The target is TrpI, an HTH-type transcriptional regulator from Alphaproteobacteria, possibly just one domain of it: MAVAPPRPKGPPLNALRAFEAAARLGSFSLAALELNVSPGAVAQHVKAIELWAGASLFERHAQGVRLNQIGERVLPDFEAAFDLLADASRKLRLAAAPSEIRIAALPSVAQLWLSPRLPKIRRVIP

The starting binder is a nanobody: DVQLVESGGGLVQPGGSLRLSCAASESIFSLYSIAWYRQGPGEQRELVAVINLEGNTKYADSVKGRFTISRDNAKNMVYLLMSNLRPEDTAVYYCNRSKRSPWGQGTQVTVSS

Backbone model:
Amino acid sequence: MAVAPPRPKGPPLNALRAFEAAARLGSFSLAALELNVSPGAVAQHVKAIELWAGASLFERHAQGVRLNQIGERVLPDFEAAFDLLADASRKLRLAAAPSEIRIAALPSVAQLWLSPRLPKIRRVIP
Amino acid sequence: DVQLVESGGGLVQPGGSLRLSCAASESIFSLYSIAWYRQGPGEQRELVAVINLEGNTKYADSVKGRFTISRDNAKNMVYLLMSNLRPEDTAVYYCNRSKRSPWGQGTQVTVSS
Repeated sequence: MAVAPPRPKGPPLNALRAFEAAARLGSFSLAALELNVSPGAVAQHVKAIELWAGASLFERHAQGVRLNQIGERVLPDFEAAFDLLADASRKLRLAAAPSEIRIAALPSVAQLWLSPRLPKIRRVIP
Repeated sequence: DVQLVESGGGLVQPGGSLRLSCAASESIFSLYSIAWYRQGPGEQRELVAVINLEGNTKYADSVKGRFTISRDNAKNMVYLLMSNLRPEDTAVYYCNRSKRSPWGQGTQVTVSS
């Protein structure tokens, strides 16, 4: 089979994330809180994706940020992409989980000994 | 599977306290800030409090000093501890990762003498 072409270059991942958060939350300040960066950093990342796209994605508004028609059209695809990344991250964490899941067949005494140290893992059942 | 589930509402007297719970999937809990919203009778839904992954918070002015949002990473839970409740806090309370995400059933809080 032919070698697959390389993936097209896109904007920096931080720019994609900042766009999705700001658009979804309707606020650079709330996006900054979610991403644990400054609102200025969010604005810079949004500017980066807009420069890459060659188009604005937000309208200027006195009451905050509002998506324009282009932004509204693409946001669902970005939300879906980040939901898939979240699910992949969950699967990675589950696959890397300690042997406590694999020891579910062990007697309850062994599980009680381990429970205080790994309560988070005992609750994760897909 | 990606839903956020609210619980803990009820009827309480003015000045009372109540703790709401928001159960989240691990994927939502690990990637998104989670917020509490409320909608009173005949009112629009409003943001109440938000907490990010690191525990940093933001509150609406109307609830500052009375409500506390917190998270329990071991249980994938977000809580809203409501203190010194007033009749105007009566609303259906929702947790969500954004205004754009589907809303759950919510949990009713009624503050009445």

Residues are numbered sequentially along each chain, not by an antibody scheme. The site is mostly helical, with one stretch running from target R24 through L30, L33 and E34 to the loop residue N36, and another from E72 to R93. All structures and changes in binding here come from prediction, not experiment.

## Round 1

Problem: Binder L53, in CDR2, has no steady contact with the target. What does L53P do?

Solution: It is expected to enhance affinity and is carried forward. P53 only grazes target E34, but binder Y32 now packs on A86, N52 hydrogen-bonds to N36, and K99 pairs backbones with R24. Proline may help indirectly by stiffening the loop.

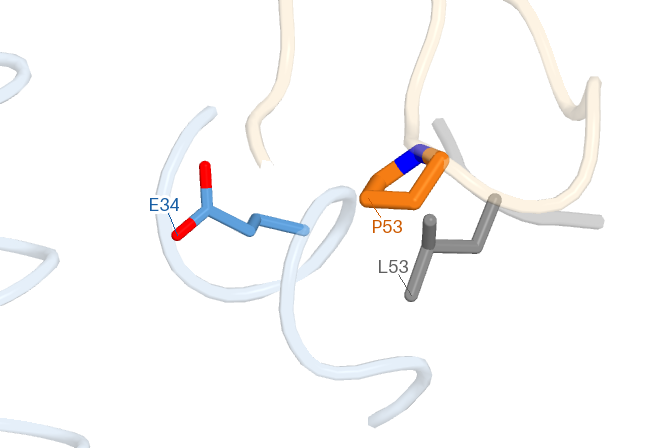
L53P near target E34, with the old side chain gray, the new one orange and target residues blue. In every panel, a dashed line is a polar contact in that particular model; the text follows the consensus of the predictions, so the two can differ.

## Round 2

Problem: Binder E54, in CDR2, hydrogen-bonds to target N36. How does E54F compare?

Solution: It ranks worse and is dropped. F54 packs on N36 but cannot hydrogen-bond to it, and the N52 bond to N36 and Y32 packing on A86 also disappear. This spot seems to prefer a polar partner.

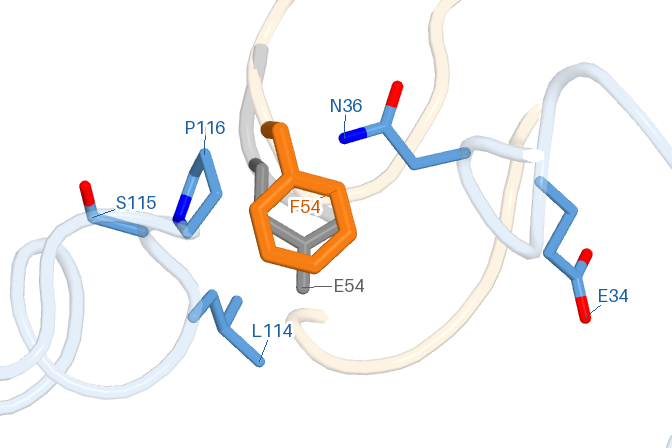
E54F with target E34, N36 and L114 to P116.

## Round 3

Problem: Binder N52, in CDR2, packs on target L33 and hydrogen-bonds to its backbone and to N36. What follows from N52E?

Solution: A large drop in affinity is expected, and the binder cannot be placed reliably. Glutamate cannot donate a hydrogen bond to a backbone carbonyl, and its charge may be unwelcome near target E34.

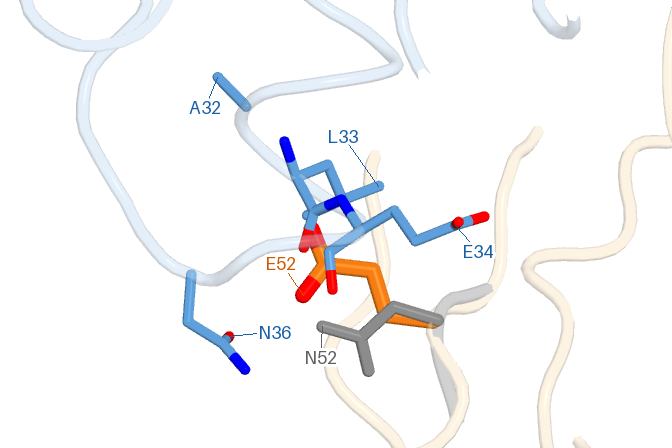
N52E laid onto the earlier pose, with target A32, L33, E34 and N36.

## Round 4

Problem: Binder S33, in CDR1, rests against target E34, hydrogen-bonding through both backbone and side chain. How does S33Q fare?

Solution: It ranks far worse, with no dependable binding mode. Where the backbone comes this close to the target, glutamine probably lacks room.

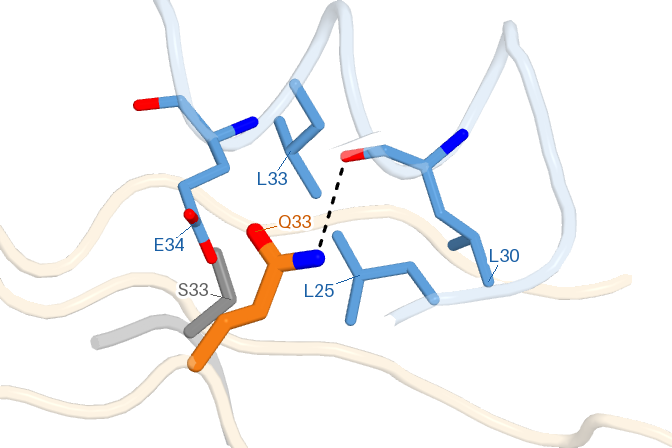
S33Q with target L25, L30, L33 and E34.

## Round 5

Problem: Binder V50, in CDR2, packs on target L30 and L33. What is the effect of V50Q?

Solution: The edit is expected to reduce affinity sharply, and the pose becomes uncertain. A longer, polar side chain likely fits poorly against these leucines.

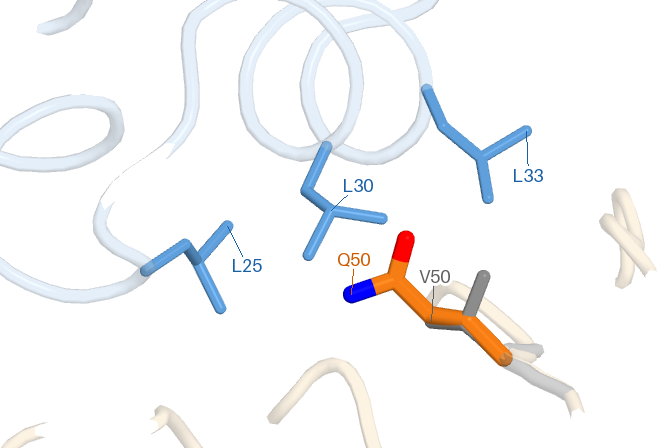
V50Q laid onto the earlier pose, with target L25, L30 and L33.

## Round 6

Problem: Binder V50 still lies against target L30 and L33. What about V50L?

Solution: This also ranks far worse and yields no trustworthy pose. Leucine is hydrophobic, so polarity cannot be the whole story. Both replacements are longer than valine and lack its branch next to the backbone, suggesting that shape matters.

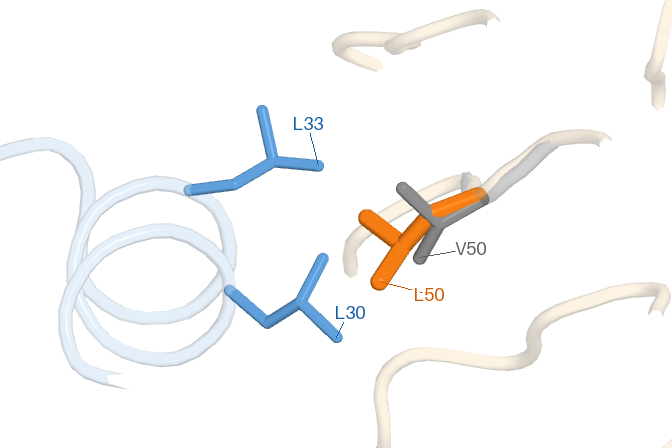
V50L laid onto the earlier pose, with target L30 and L33.

## Round 7

Problem: Binder S33 bonds to target E34. In CDR3, S98 packs on R24 and K99 pairs backbones with it. What does S33A+S98G+K99N do?

Solution: The combination ranks better and becomes the best design so far. A33 keeps the packing and backbone bond to E34, N99 keeps the backbone pairing, and G98 just brushes R24 and L25. Binder R97 gains packing on R24, while I28 leaves D87. Smaller side chains may let the loops settle, though no single edit can be credited.

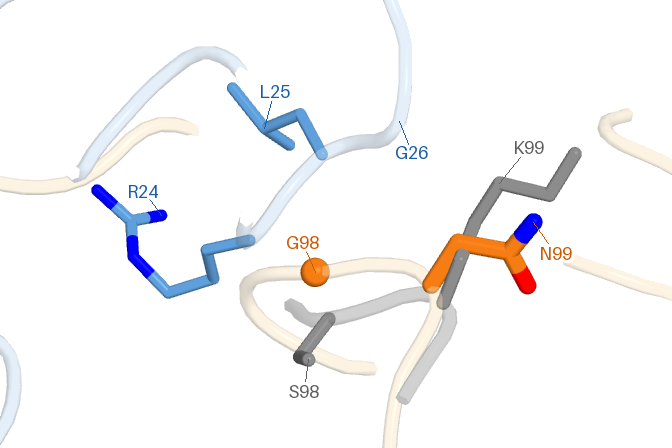
K99N and S98G with target R24, L25 and G26.

## Round 8

Problem: Binder I28, in CDR1, has no steady contact. Y32 packs on target R24 and hydrogen-bonds to D83 and the F82 backbone, while N52 holds L33 and N36. How does I28P+Y32T+N52P compare?

Solution: Affinity is expected to fall steeply, and no reliable complex emerges. Threonine lacks tyrosine's reach, proline lacks asparagine's amide, and either proline could distort its loop. These possible causes cannot be separated.

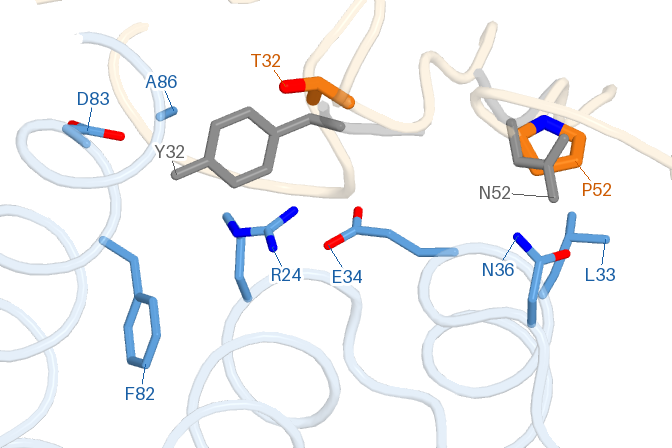
Y32T and N52P laid onto the earlier pose, with target R24, L33, N36, F82 and D83.

## Round 9

Problem: Binder S27, in CDR1, skims target A86, D87 and R90. A33 and N99 make backbone bonds to E34 and R24, respectively. What comes of S27T+A33S+N99D?

Solution: The design ranks far worse. Yet T27 packs on and hydrogen-bonds to R90, S33 regains its side-chain bond to E34, and D99 keeps the backbone pairing. The contacts do not explain the loss.

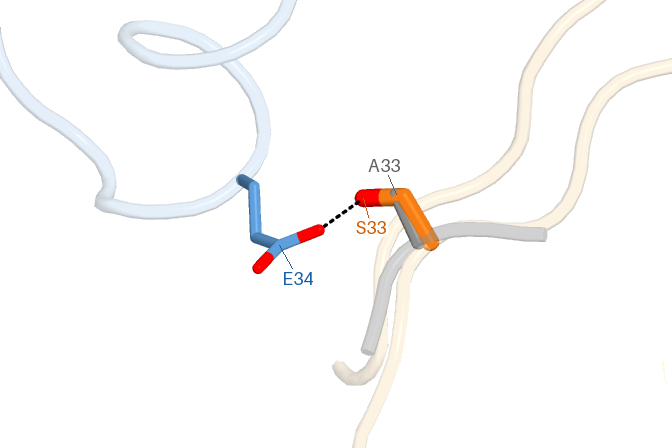
A33S beside target E34.

## Round 10

Problem: Binder E26, in CDR1, lightly touches target R90, I28 has no steady partner, and G98 brushes R24 and L25. How does E26S+I28L+G98S fare?

Solution: It is expected to reduce affinity greatly, leaving the pose unresolved. Removing a negative charge near R90 may contribute, but such light contacts do not identify a cause.

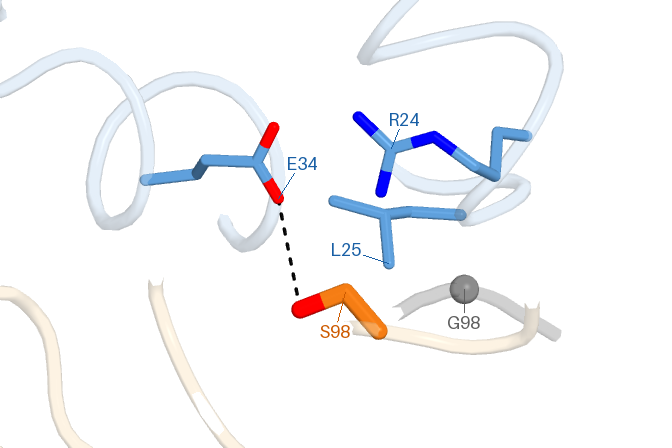
G98S with target R24, L25 and E34.

## Round 11

Problem: Binder P53 has no steady contact, G98 brushes target R24 and L25, and N99 pairs backbones with R24. What does P53L+G98S+N99K do?

Solution: The result ranks far worse. S98 packs on R24, K99 adds packing on L25, and I28 reaches A86, but R97 loses its packing on R24. This is the starting binder with only S33A, so the earlier gains appear to depend on at least one of the reverted positions.

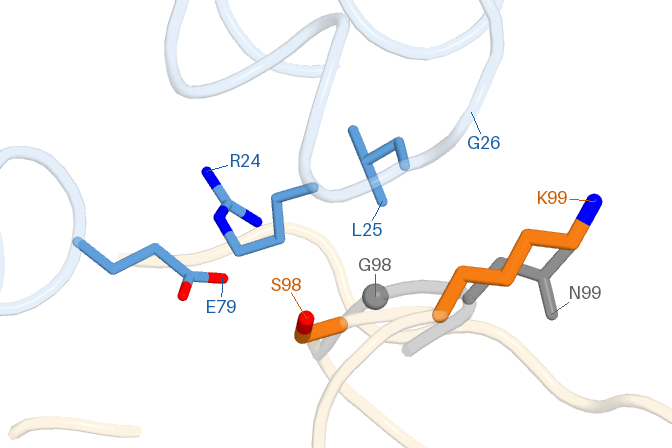
N99K and G98S with target R24, L25, G26 and E79.

## Round 12

Problem: Binder L31, in CDR1, packs on target A86. What is the effect of L31F?

Solution: The edit is expected to enhance affinity and is kept. F31 packs on both A86 and S89. These small residues plausibly leave room for a broad ring to cover more of the helix.

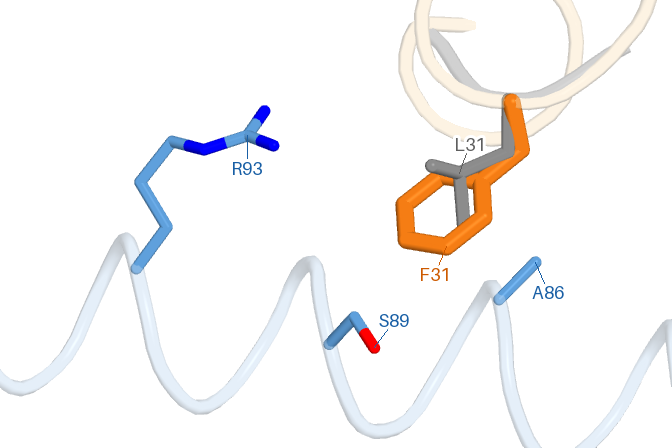
L31F with target A86, S89 and R93.

## Round 13

Problem: Binder R100, in CDR3, packs on target R24 and L75 and forms a salt bridge with E72. How does R100V compare?

Solution: It ranks far worse. V100 touches only R24, and new packing by binder F31 on F82 and L85 does not compensate. Arginine's length and charge both seem useful here.

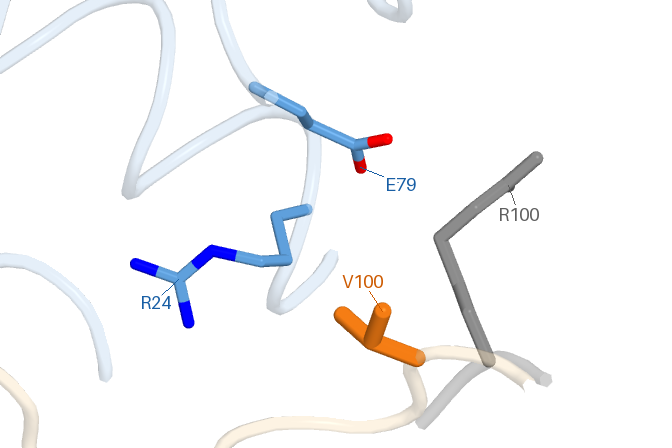
R100V with target R24 and E79, the old binder laid onto the new pose.

## Round 14

Problem: Binder E26 now packs on target R90 and forms a salt bridge with R93. N52 packs on L33 and bonds to its backbone, and G98 brushes R24 and L25. What follows from E26G+N52F+G98A?

Solution: Expected affinity drops heavily, with no convincing placement of the binder. Losing the charge at 26 or the amide at 52 could each matter, and round 3 makes the latter a reasonable suspect.

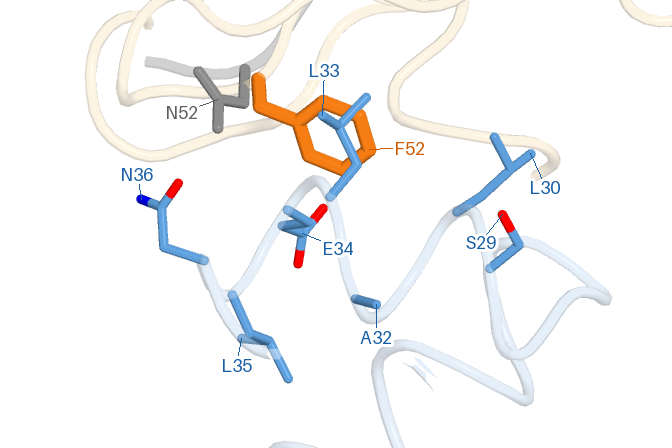
N52F laid onto the earlier pose, with target S29, L30 and A32 to N36.

## Round 15

Problem: Binder S27 now packs on target A86. What does S27N do?

Solution: This edit ranks far worse. The pose shifts, N27 has no steady contact, and packing is lost between binder E26 and R90, F31 and A86, and Y32 and R24. New contacts from E54 to N36, K58 to L30 and G98 to R24 do not make up for it. Loosening of CDR1 probably drives the loss, though why asparagine causes it is unclear.

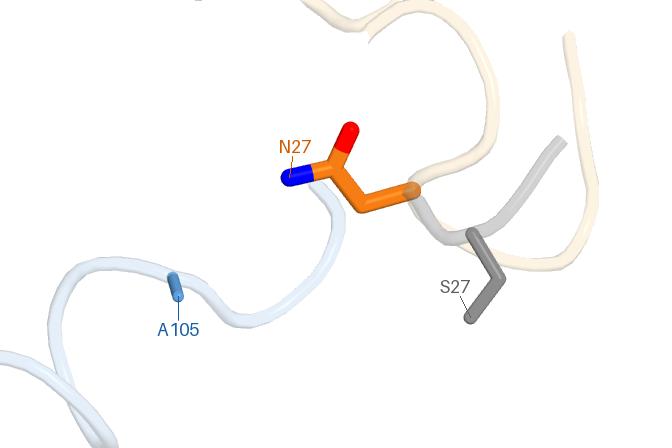
S27N with target A105, the old binder laid onto the new pose.

## Round 16

Problem: Binder V50 packs on target L33. R97, in CDR3, makes a backbone bond to R24 and a salt bridge with D83, while R100 contacts R24, L75 and E72. How does V50W+R97Y+R100F fare?

Solution: A severe reduction in affinity is expected, and the prediction settles on no firm pose. The edits remove the arginines' charges and enlarge position 50. Earlier rounds implicate positions 50 and 100, but R97Y cannot be judged separately.

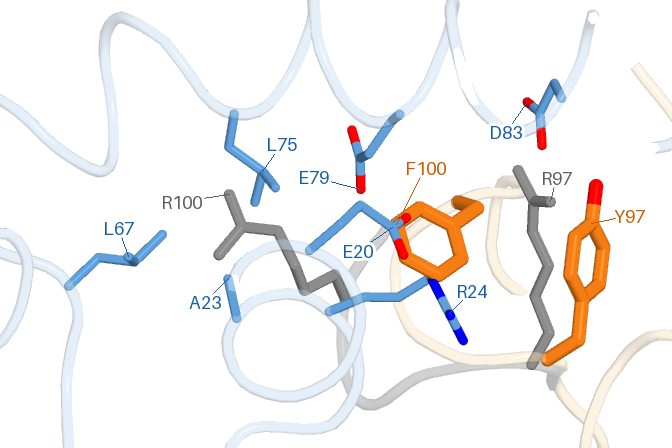
R100F and R97Y laid onto the earlier pose, with target R24, L75, E79 and D83.

## Round 17

Problem: Binder S27 packs on target A86. Y32 packs on R24 and hydrogen-bonds to F82 and D83, and R97 holds R24 and D83. What comes of S27Y+Y32F+R97F?

Solution: It ranks about the same, so the best design so far stays. Y27 spreads over D83, A86, D87 and R90, F32 packs on R24, E34 and A86, and F97 packs on R24 while keeping its backbone bond. Binder R100 leaves E72 and L75 to pack on E79 and form a salt bridge with D83, close to the like-charged R24. Added packing may offset the lost polar contacts.

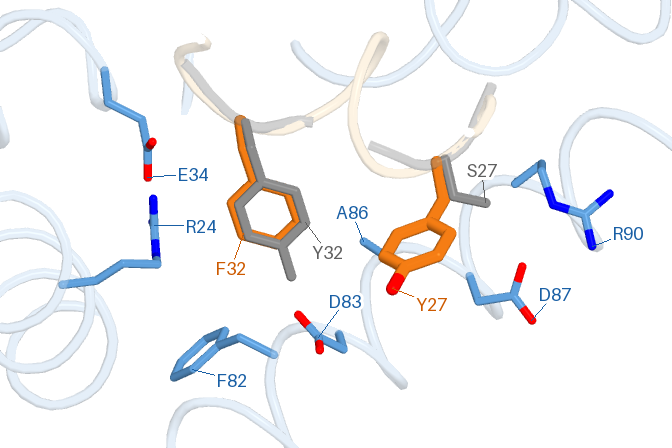
Y32F and S27Y with target R24, E34, D83, A86, D87 and R90, the old binder laid onto the new pose.

## Round 18

Problem: Binder F31 packs on target A86 and S89. How does F31K compare?

Solution: It ranks far worse, and the binder has no credible pose. Lysine likely suits this patch less than leucine or phenylalanine, and nearby target R93 may repel it.

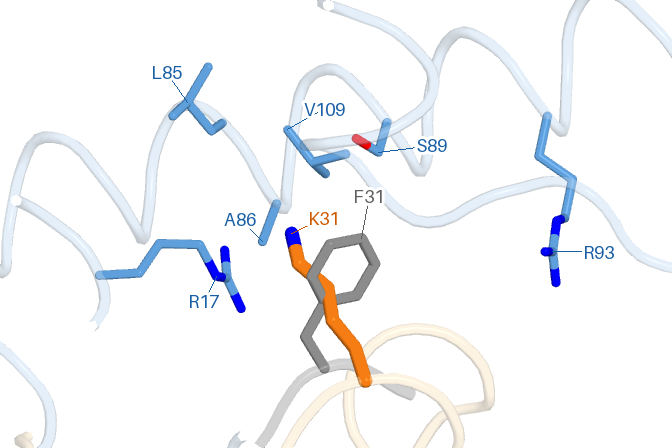
F31K with target R17, L85, A86, S89 and R93.

## What the predictions favor

The overall best is the round 12 design, L31F+S33A+L53P+S98G+K99N, which ranks far better than the start and has a confident predicted interface: DVQLVESGGGLVQPGGSLRLSCAASESIFSFYAIAWYRQGPGEQRELVAVINPEGNTKYADSVKGRFTISRDNAKNMVYLLMSNLRPEDTAVYYCNRGNRSPWGQGTQVTVSS

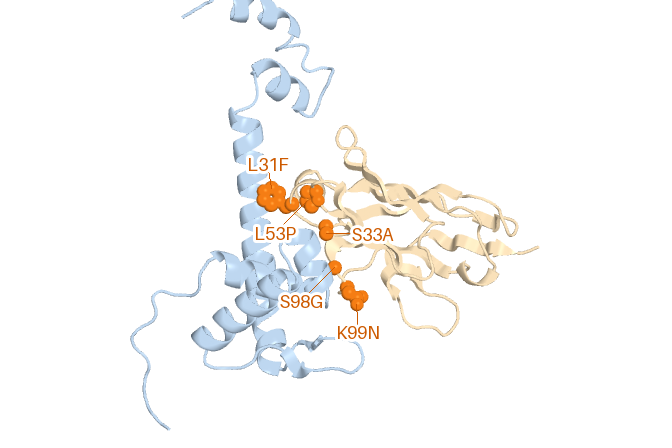
The final complex, with the target pale blue, the binder pale orange and side chains changed from the start as orange spheres.

Around target L30, L33 and E34, the predictions favor a close fit: valine at binder 50, a small residue at 33, and asparagine at 52 to bond with the L33 backbone. Proline at 53 appears to support this region, and glutamate is preferred to phenylalanine at 54.

Against target A86 and S89, they favor a hydrophobic ring at binder 31, with S27 alongside and E26 pairing with R93. Binder Y32 and R97 link target R24 and D83, although aromatic replacements at both are tolerated together with Y27. CDR3 does best with G98 and N99, adopted along with A33, and with a long, positive R100 that can reach an acidic residue.

The changes to avoid are longer side chains at 33 or 50, glutamate at 52, lysine at 31, asparagine at 27 and valine at 100. Extra contacts alone are no guarantee of better predicted affinity.